How does a small helical protein hold on to a surface that mixes exposed leucines and alanines with acidic side chains and bare backbone? Covering nonpolar groups is favorable, but any polar group buried along the way loses its water and needs a new partner. That was the problem posed by this site on a cohesin domain-containing protein from Chloroflexota. All the structures and outcomes described here came from model predictions, and none from experiment.

Target sequence: MSQTDSQGSITVEITPVDLAAASATIAFEVSLNTHSVDLSMDLAAAATLTTDTGRSVAALTWDAPKGGHHVSGKLIFPALVDGTPLLEGASQLTLMLTGIDAPERRFAWDLPF

Starting minibinder, 63 residues: NKEEQEFRLLYEFFKDNEELARASLERNIKRFRREGGKSKSQFKLILYLIKVLIEIRKEKAKQ

In silico complex, binder last:
């Protein structure tokens, strides 16, 4: 289920976690690895989660240590968008990171996992 | 009531960490402004986060 993107100086690996239907949030484990830059960015400011049904949501939190060349953390999104489950009726889920040492990084999963 | 359910779920997520809720609110306001202030769903999320912070402070006042 993990997806990896290697652009610029940073390799990003994203794995969906905690996707239970009753959960208030949708969470991803994100690992950032680099040889050259200090990893202190706030991924929650850069992340959007979108479905093929056209629902889209910004992240709530990025729970991770700041700094270093190896950072792992949890990227957390709301499970509801304007009162409707984000994943309702969806067949594909896309996570987009913008401006993380690349203009855009896309990670996609078929649903249900 | 869908709006009450969405608020309640977000409250349960943030209730023990006021700083995290505040950071999330500030980040979402900045994104809303940067993106032109046109997303209704983003605006509603901001309103829910404000309600969450108010409720956290009310519950602290009872202690």
């Amino acid at each position: 289920m993990s997806q990896t993107d290697s652009q610029g100086s940073i390799t990003v690996e994203i794995t969906p976690v905690d996707l239970a239907a009753a959960s208030a949030t949708i969470a991803f484990e994100v690992s950032l690895n680099t040889h050259s830059v200090d990893l202190s960015m706030d991924l929650a400011a850069a992340a959007t989660l979108t479905t093929d049904t056209g629902r889209s949501v910004a992240a709530l939190t990025w729970d991770a240590p700041k700094g270093g060349h190896h950072v792992s953390g949890k990227l957390i999104f709301p499970a509801l968008v304007d009162g409707t489950p984000l994943l309702e009726g969806a067949s594909q889920l896309t996570l987009m990171l913008t401006g993380i040492d690349a203009p855009e990084r896309r990670f996609a999963w078929d649903l249900p996992f | 009531n869908k709006e009450e359910q969405e608020f309640r779920l977000l409250y349960e997520f943030f209730k023990d960490n006021e700083e995290l809720a505040r950071a999330s609110l500030e980040r979402n306001i900045k994104r809303f402004r940067r993106e032109g202030g046109k997303s209704k769903s983003q605006f509603k999320l901001i309103l829910y986060l404000i309600k969450v912070l108010i409720e956290i402070r009310k519950e602290k006042a009872k202690q």

The binder met the target with three helices. Each step mutated the parent sequence, meaning the best design so far, and was compared with it. Residues belong to the binder unless marked as the target's.

The first step, K2H+Q42Y+L45F, was predicted to be severely damaging. In the parent, K2 of helix 1 rested against target G83, while on helix 3 Q42 grazed target A58 and L45 lay against target L60 and P78. The variant could not be placed reliably. Its new rings may have been too bulky, but no single mutation could be blamed.

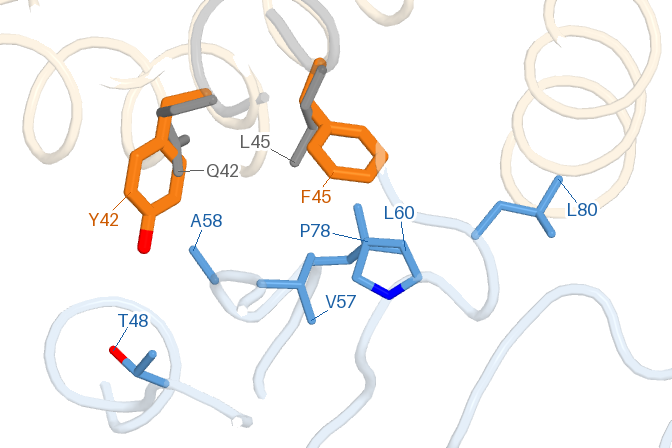
L45F and Q42Y, overlaid on the parent's pose near target A58, L60 and P78, with old side chains in gray, new ones in orange and target residues in blue. Throughout, dashed lines are the polar contacts of just the one model drawn; the discussion ignores those that don't recur across predictions.

With E6Q+F13Y+L45I, predicted affinity decreased sharply and the binding pose became uncertain. On helix 1, E6 had touched target L80 and hydrogen-bonded to the backbone of target G83, and F13 had covered target T25, L60 and I76. Removing a charge, adding a hydroxyl to a largely nonpolar contact and reshaping L45 were all possible causes.

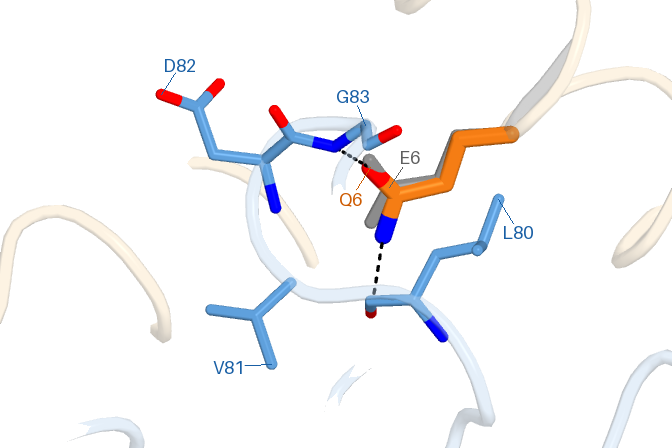
E6Q beside target L80, D82 and G83.

K2I+N28G+R31Y was predicted to destabilize the complex greatly. On helix 2, N28 had only brushed target A58 and A59, but R31 had hydrogen-bonded to target T48 and the backbone of target A44 and A47. Tyrosine cannot reproduce arginine's fan of donors, and glycine tends to weaken helices. Either could have contributed, as could the change at K2, though no dependable pose emerged to show it.

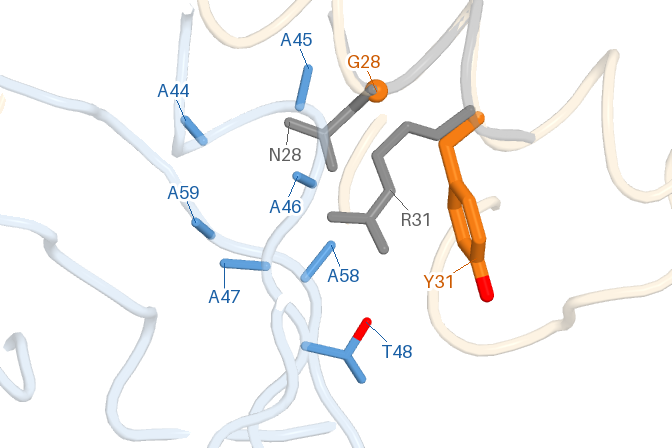
R31Y and N28G, overlaid on the parent's pose near target A44, A47, T48 and A58.

Predicted affinity also fell steeply for E6K+L20K+R31K, which had no trustworthy pose. The mutations reversed the charge at position 6, put a charge where L20 of helix 2 had touched target T61, and replaced the guanidinium of R31 with a single amine. Their effects could not be separated here.

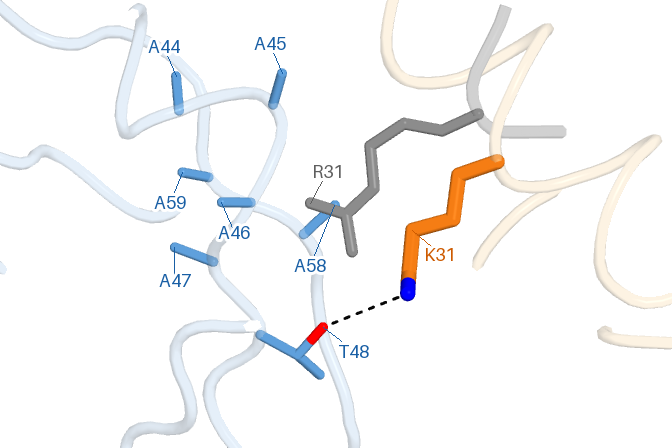
R31K near target A44, A47 and T48.

L9S was predicted to be advantageous. Leucine on helix 1 had leaned on target A24 and L80, whereas serine hardly reached them. Less contact does not readily explain a gain, although a smaller residue may have let the helix settle more comfortably. This variant became the parent sequence.

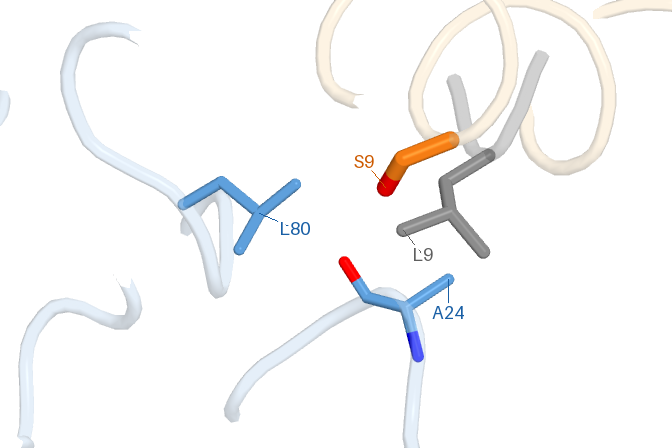
L9S beside target A24 and L80.

The next step, E6L+N28W+R34K, was predicted to be highly damaging. In the new parent, E6 hydrogen-bonded to the backbone of target D82 and G83, and R34 of helix 2 to that of target A45. Leucine's side chain cannot form such bonds, lysine has less reach than arginine, and tryptophan added bulk near target A58. Without a reliable pose, these remained candidate explanations.

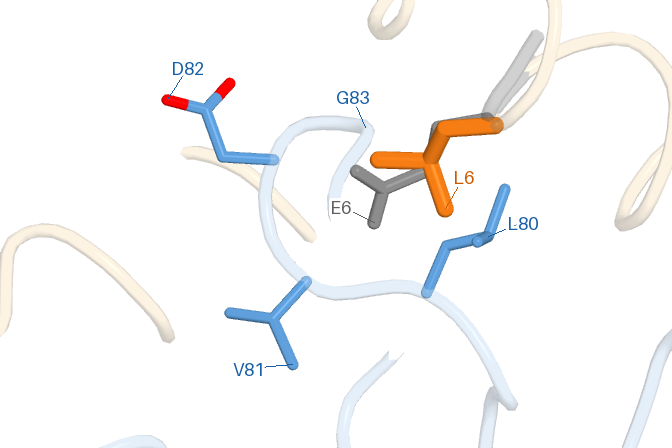
E6L, overlaid on the parent's pose near target L80, D82 and G83.

For K2F+Q5E+E6Q, predicted affinity dropped a long way and the binder's placement was unresolved. All these mutations lay early in helix 1, facing the target loop from L80 to G83. Q5 had only skimmed target L80, so the closer contacts of K2 and E6 were the likelier casualties.

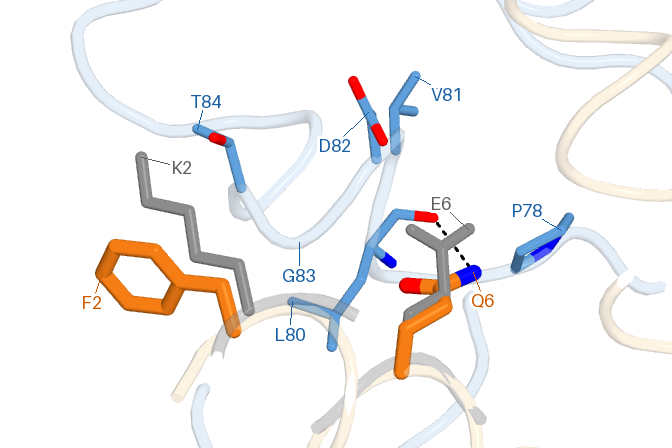
E6Q and K2F near target L80, D82 and G83.

L20K alone was predicted to be tolerated, with essentially no change. It traded leucine's contact with target T61 for a salt bridge to target D63. Exposed salt bridges often yield little because water already satisfies both charges. The parent was kept, and suspicion for the earlier E6K+L20K+R31K result shifted toward the other two mutations.

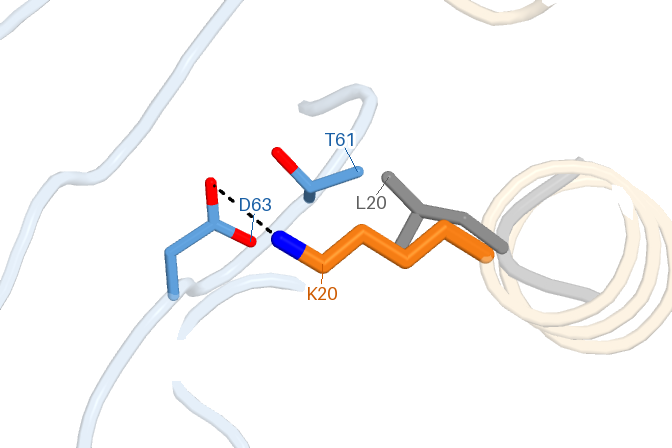
L20K beside target T61 and D63.

L45I by itself was predicted to destabilize the complex severely. L45 had rested on target P78 in this parent, and the isoleucine variant had no credible pose. The two residues are equally large, but isoleucine branches closer to the backbone, so shape seemed to matter beyond hydrophobicity. This mutation might have sufficed to undermine E6Q+F13Y+L45I.

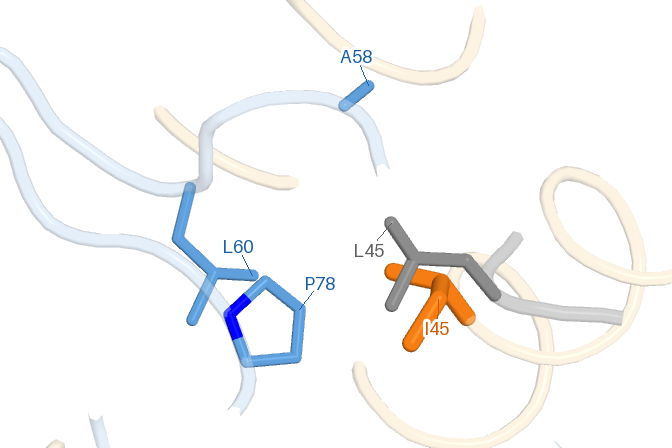
L45I near target A58, L60 and P78.

Predicted affinity increased with Q42I, which was carried forward. Like glutamine, isoleucine made only glancing contact with target A58. Elsewhere, L45 shifted from target P78 to L60, and R27 of helix 2 gained close contact with target D42. The benefit may have come from reseating the binder, or from placing a nonpolar side chain next to an alanine.

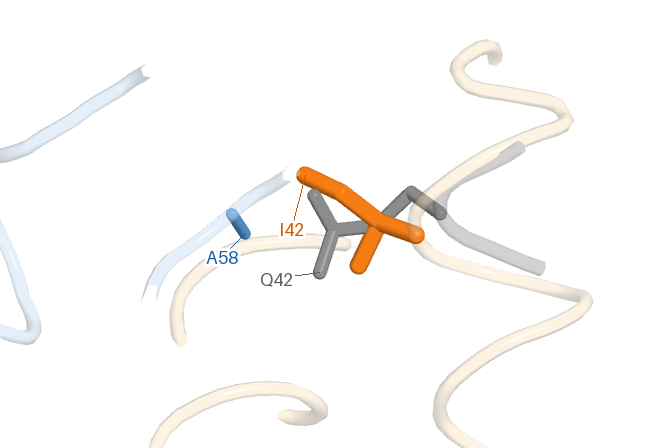
Q42I beside target A58.

K2E+S9Q+R34K was predicted to be damaging, and the parent was retained. E2 still touched target G83. Q9 lay against target A24 and L80 but gave up the hydrogen bond that S9 made to the target A24 backbone in this parent, and K34 lost R34's bond to target A45. New contacts elsewhere, including Q5 with target L80 and L45 with target P78, apparently did not compensate.

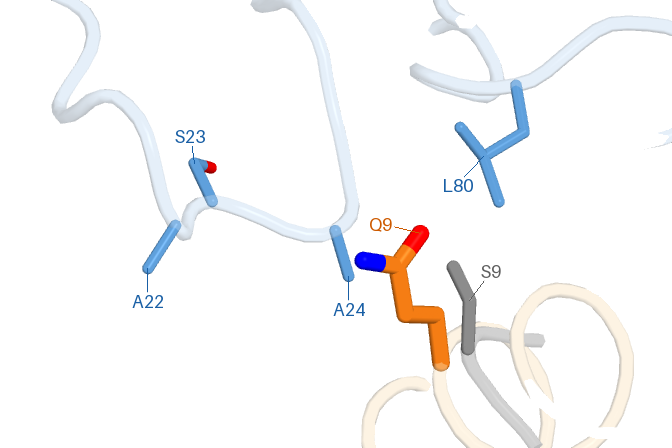
S9Q near target A24 and L80.

R27N brought a large decrease in predicted affinity. Arginine had formed a salt bridge with target D42, lain along target A44 and A45, and hydrogen-bonded to the backbone of target L60. Short, neutral asparagine probably could not span these partners, and the variant found no definite pose.

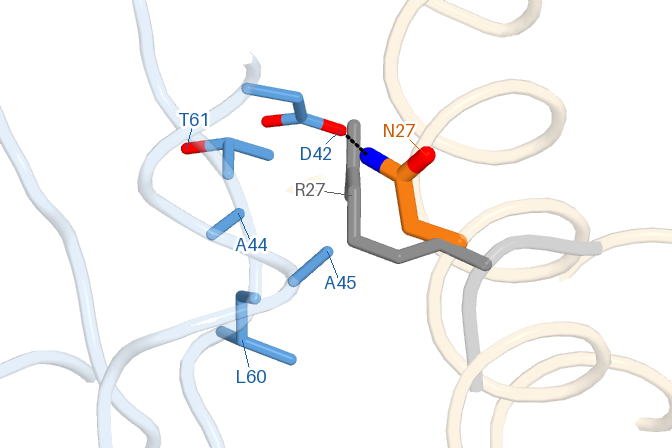
R27N near target D42, A44, A45 and L60.

Q5E+E6N+L20K was predicted to stabilize the complex. N6 kept the backbone hydrogen bonds to target D82 and G83 without holding a negative charge beside target D82, as E6 had. K20 paired with target D63, while position 5 stayed peripheral. On helix 3, S41 gained a hydrogen bond to the backbone of target S56, and Y48 gained one to target D82. All three mutations entered the parent sequence, their individual shares unresolved by this step.

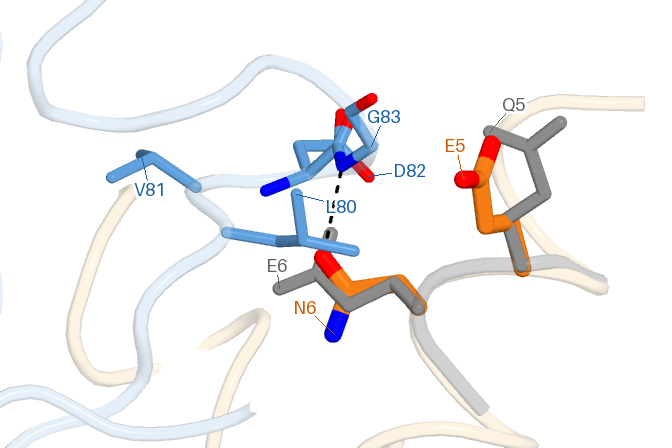
E6N and Q5E near target L80, D82 and G83.

The reversion N6E was predicted to be damaging. Glutamate retained the backbone bonds but again sat close to target D82, and the S41 and Y48 hydrogen bonds disappeared. This isolated a contribution from N6, plausibly through relief of charge repulsion. Neutrality was no guarantee, however, since the combinations containing Q6 or L6 had fared badly.

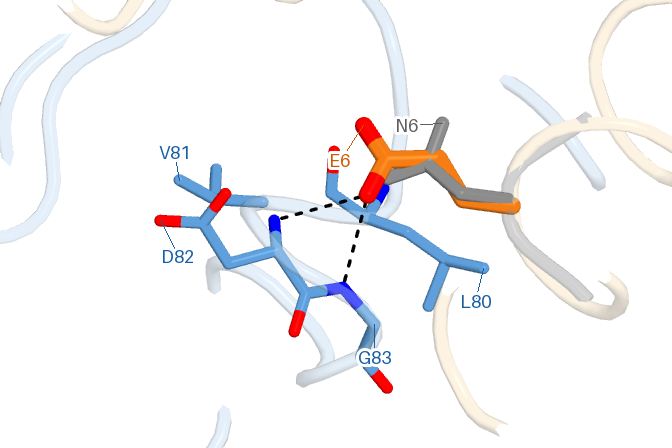
N6E beside target L80, D82 and G83.

R27F was predicted to be profoundly damaging and left the pose undetermined. Phenylalanine offered nonpolar bulk for target A44 and A45, but no charge for target D42 and no donor for the target L60 backbone. Together with R27N, this suggested that the site needed arginine's combination of reach, charge and hydrogen bonding.

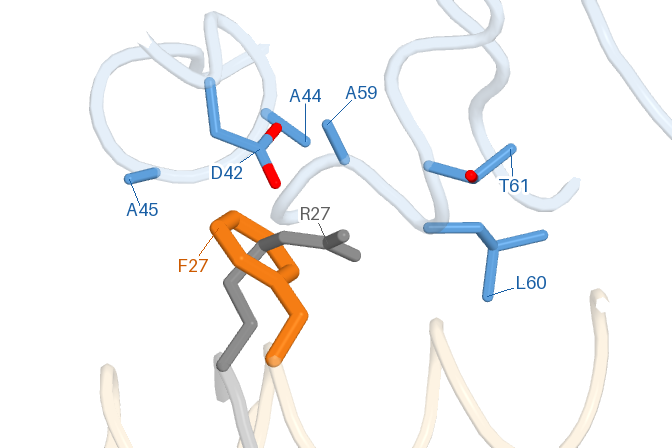
R27F near target D42, A44, A45 and L60.

With R31H, predicted affinity decreased greatly. Histidine settled against target A58, but the hydrogen bonds to target T48 and the target A47 backbone were gone. Its shorter side chain probably could not reach them, consistent with the poor showing of the combinations containing Y31 or K31.

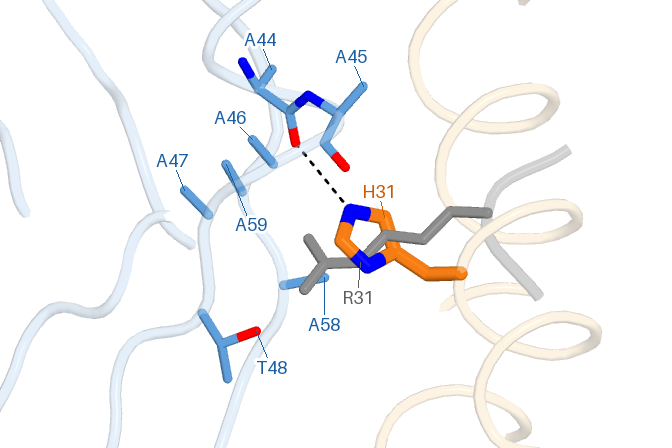
R31H near target A47, T48 and A58.

E5A was predicted to be tolerated, performing about as well as the parent, which stayed in place. Glutamate had just skirted target L80 and G83, and alanine kept only a faint contact with target L80. The side chain at position 5 therefore seemed to contribute little.

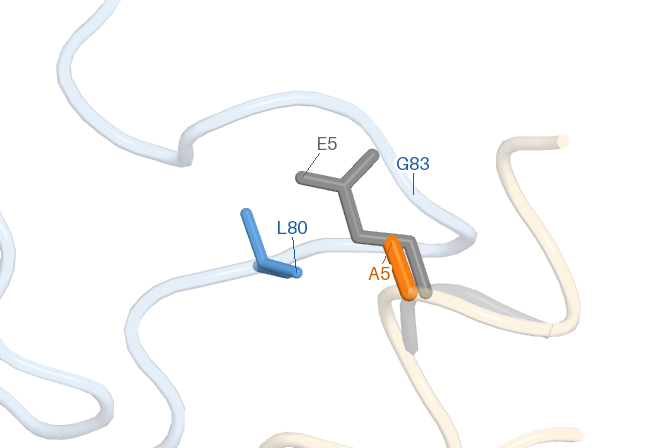
E5A beside target L80 and G83.

K2Q was predicted to destabilize the complex substantially, and no firm pose was found. Lysine's contact with target G83 was too modest to explain this. Its charge might have complemented the acidic target loop, but the variant containing E2 had kept its pose and suffered less, so charge alone was an inadequate account.

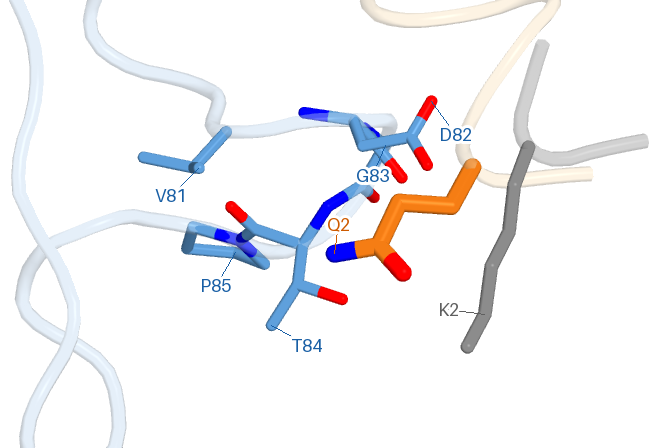
K2Q, overlaid on the parent's pose near target D82, G83 and T84.

S9V+F14W+K44R was predicted to be strongly damaging. S9 had lightly touched target A24 and L80, F14 of helix 1 had covered target L60 and T61, and K44 of helix 3 had formed a salt bridge with target D82. Every replacement was larger, so crowding was plausible, but the uncertain pose singled out none of them.

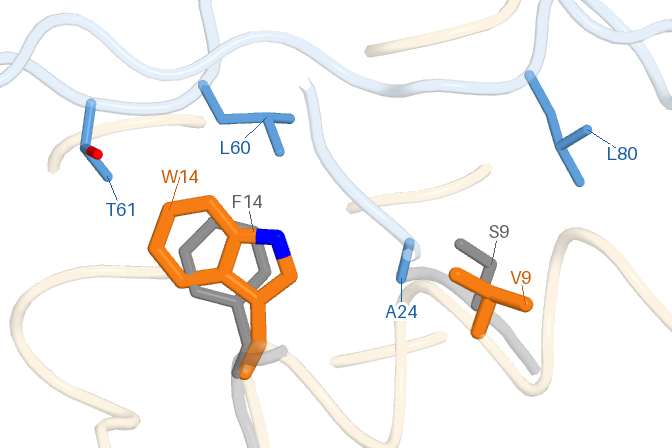
F14W and S9V, overlaid on the parent's pose near target A24, L60, T61 and L80.

The best design overall carried Q5E+E6N+L9S+L20K+Q42I. Its interface was modelled with confidence, and it was predicted to be far more favorable than the starting design.

Final sequence: NKEEENFRSLYEFFKDNEEKARASLERNIKRFRREGGKSKSIFKLILYLIKVLIEIRKEKAKQ

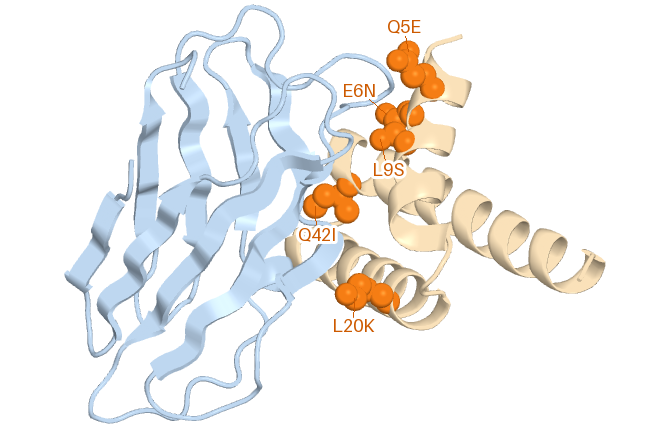
The whole final complex, with the target in pale blue, the binder in pale orange and side chains that differ from the start as orange spheres.

For this target, the predictions favored a nonpolar cluster of L10, F13, F14 and L45 around target L60, with leucine's shape at position 45 and isoleucine at 42 beside target A58. They favored arginine at 27, bridging target D42 and the target L60 backbone, and at 31, bonding to target A47 and T48. R34 added a bond to the target A45 backbone, though it was never tested alone. At the target loop around D82, the preferred arrangement was neutral, hydrogen-bonding N6, with K44 and Y48 engaging the aspartate and lysine retained at position 2. Small serine suited position 9, while positions 5 and 20 accepted the alternatives tried singly. The predictions argued against an acid at 6, isoleucine at 45, glutamine at 2, and shorter or aromatic replacements for R27 and R31.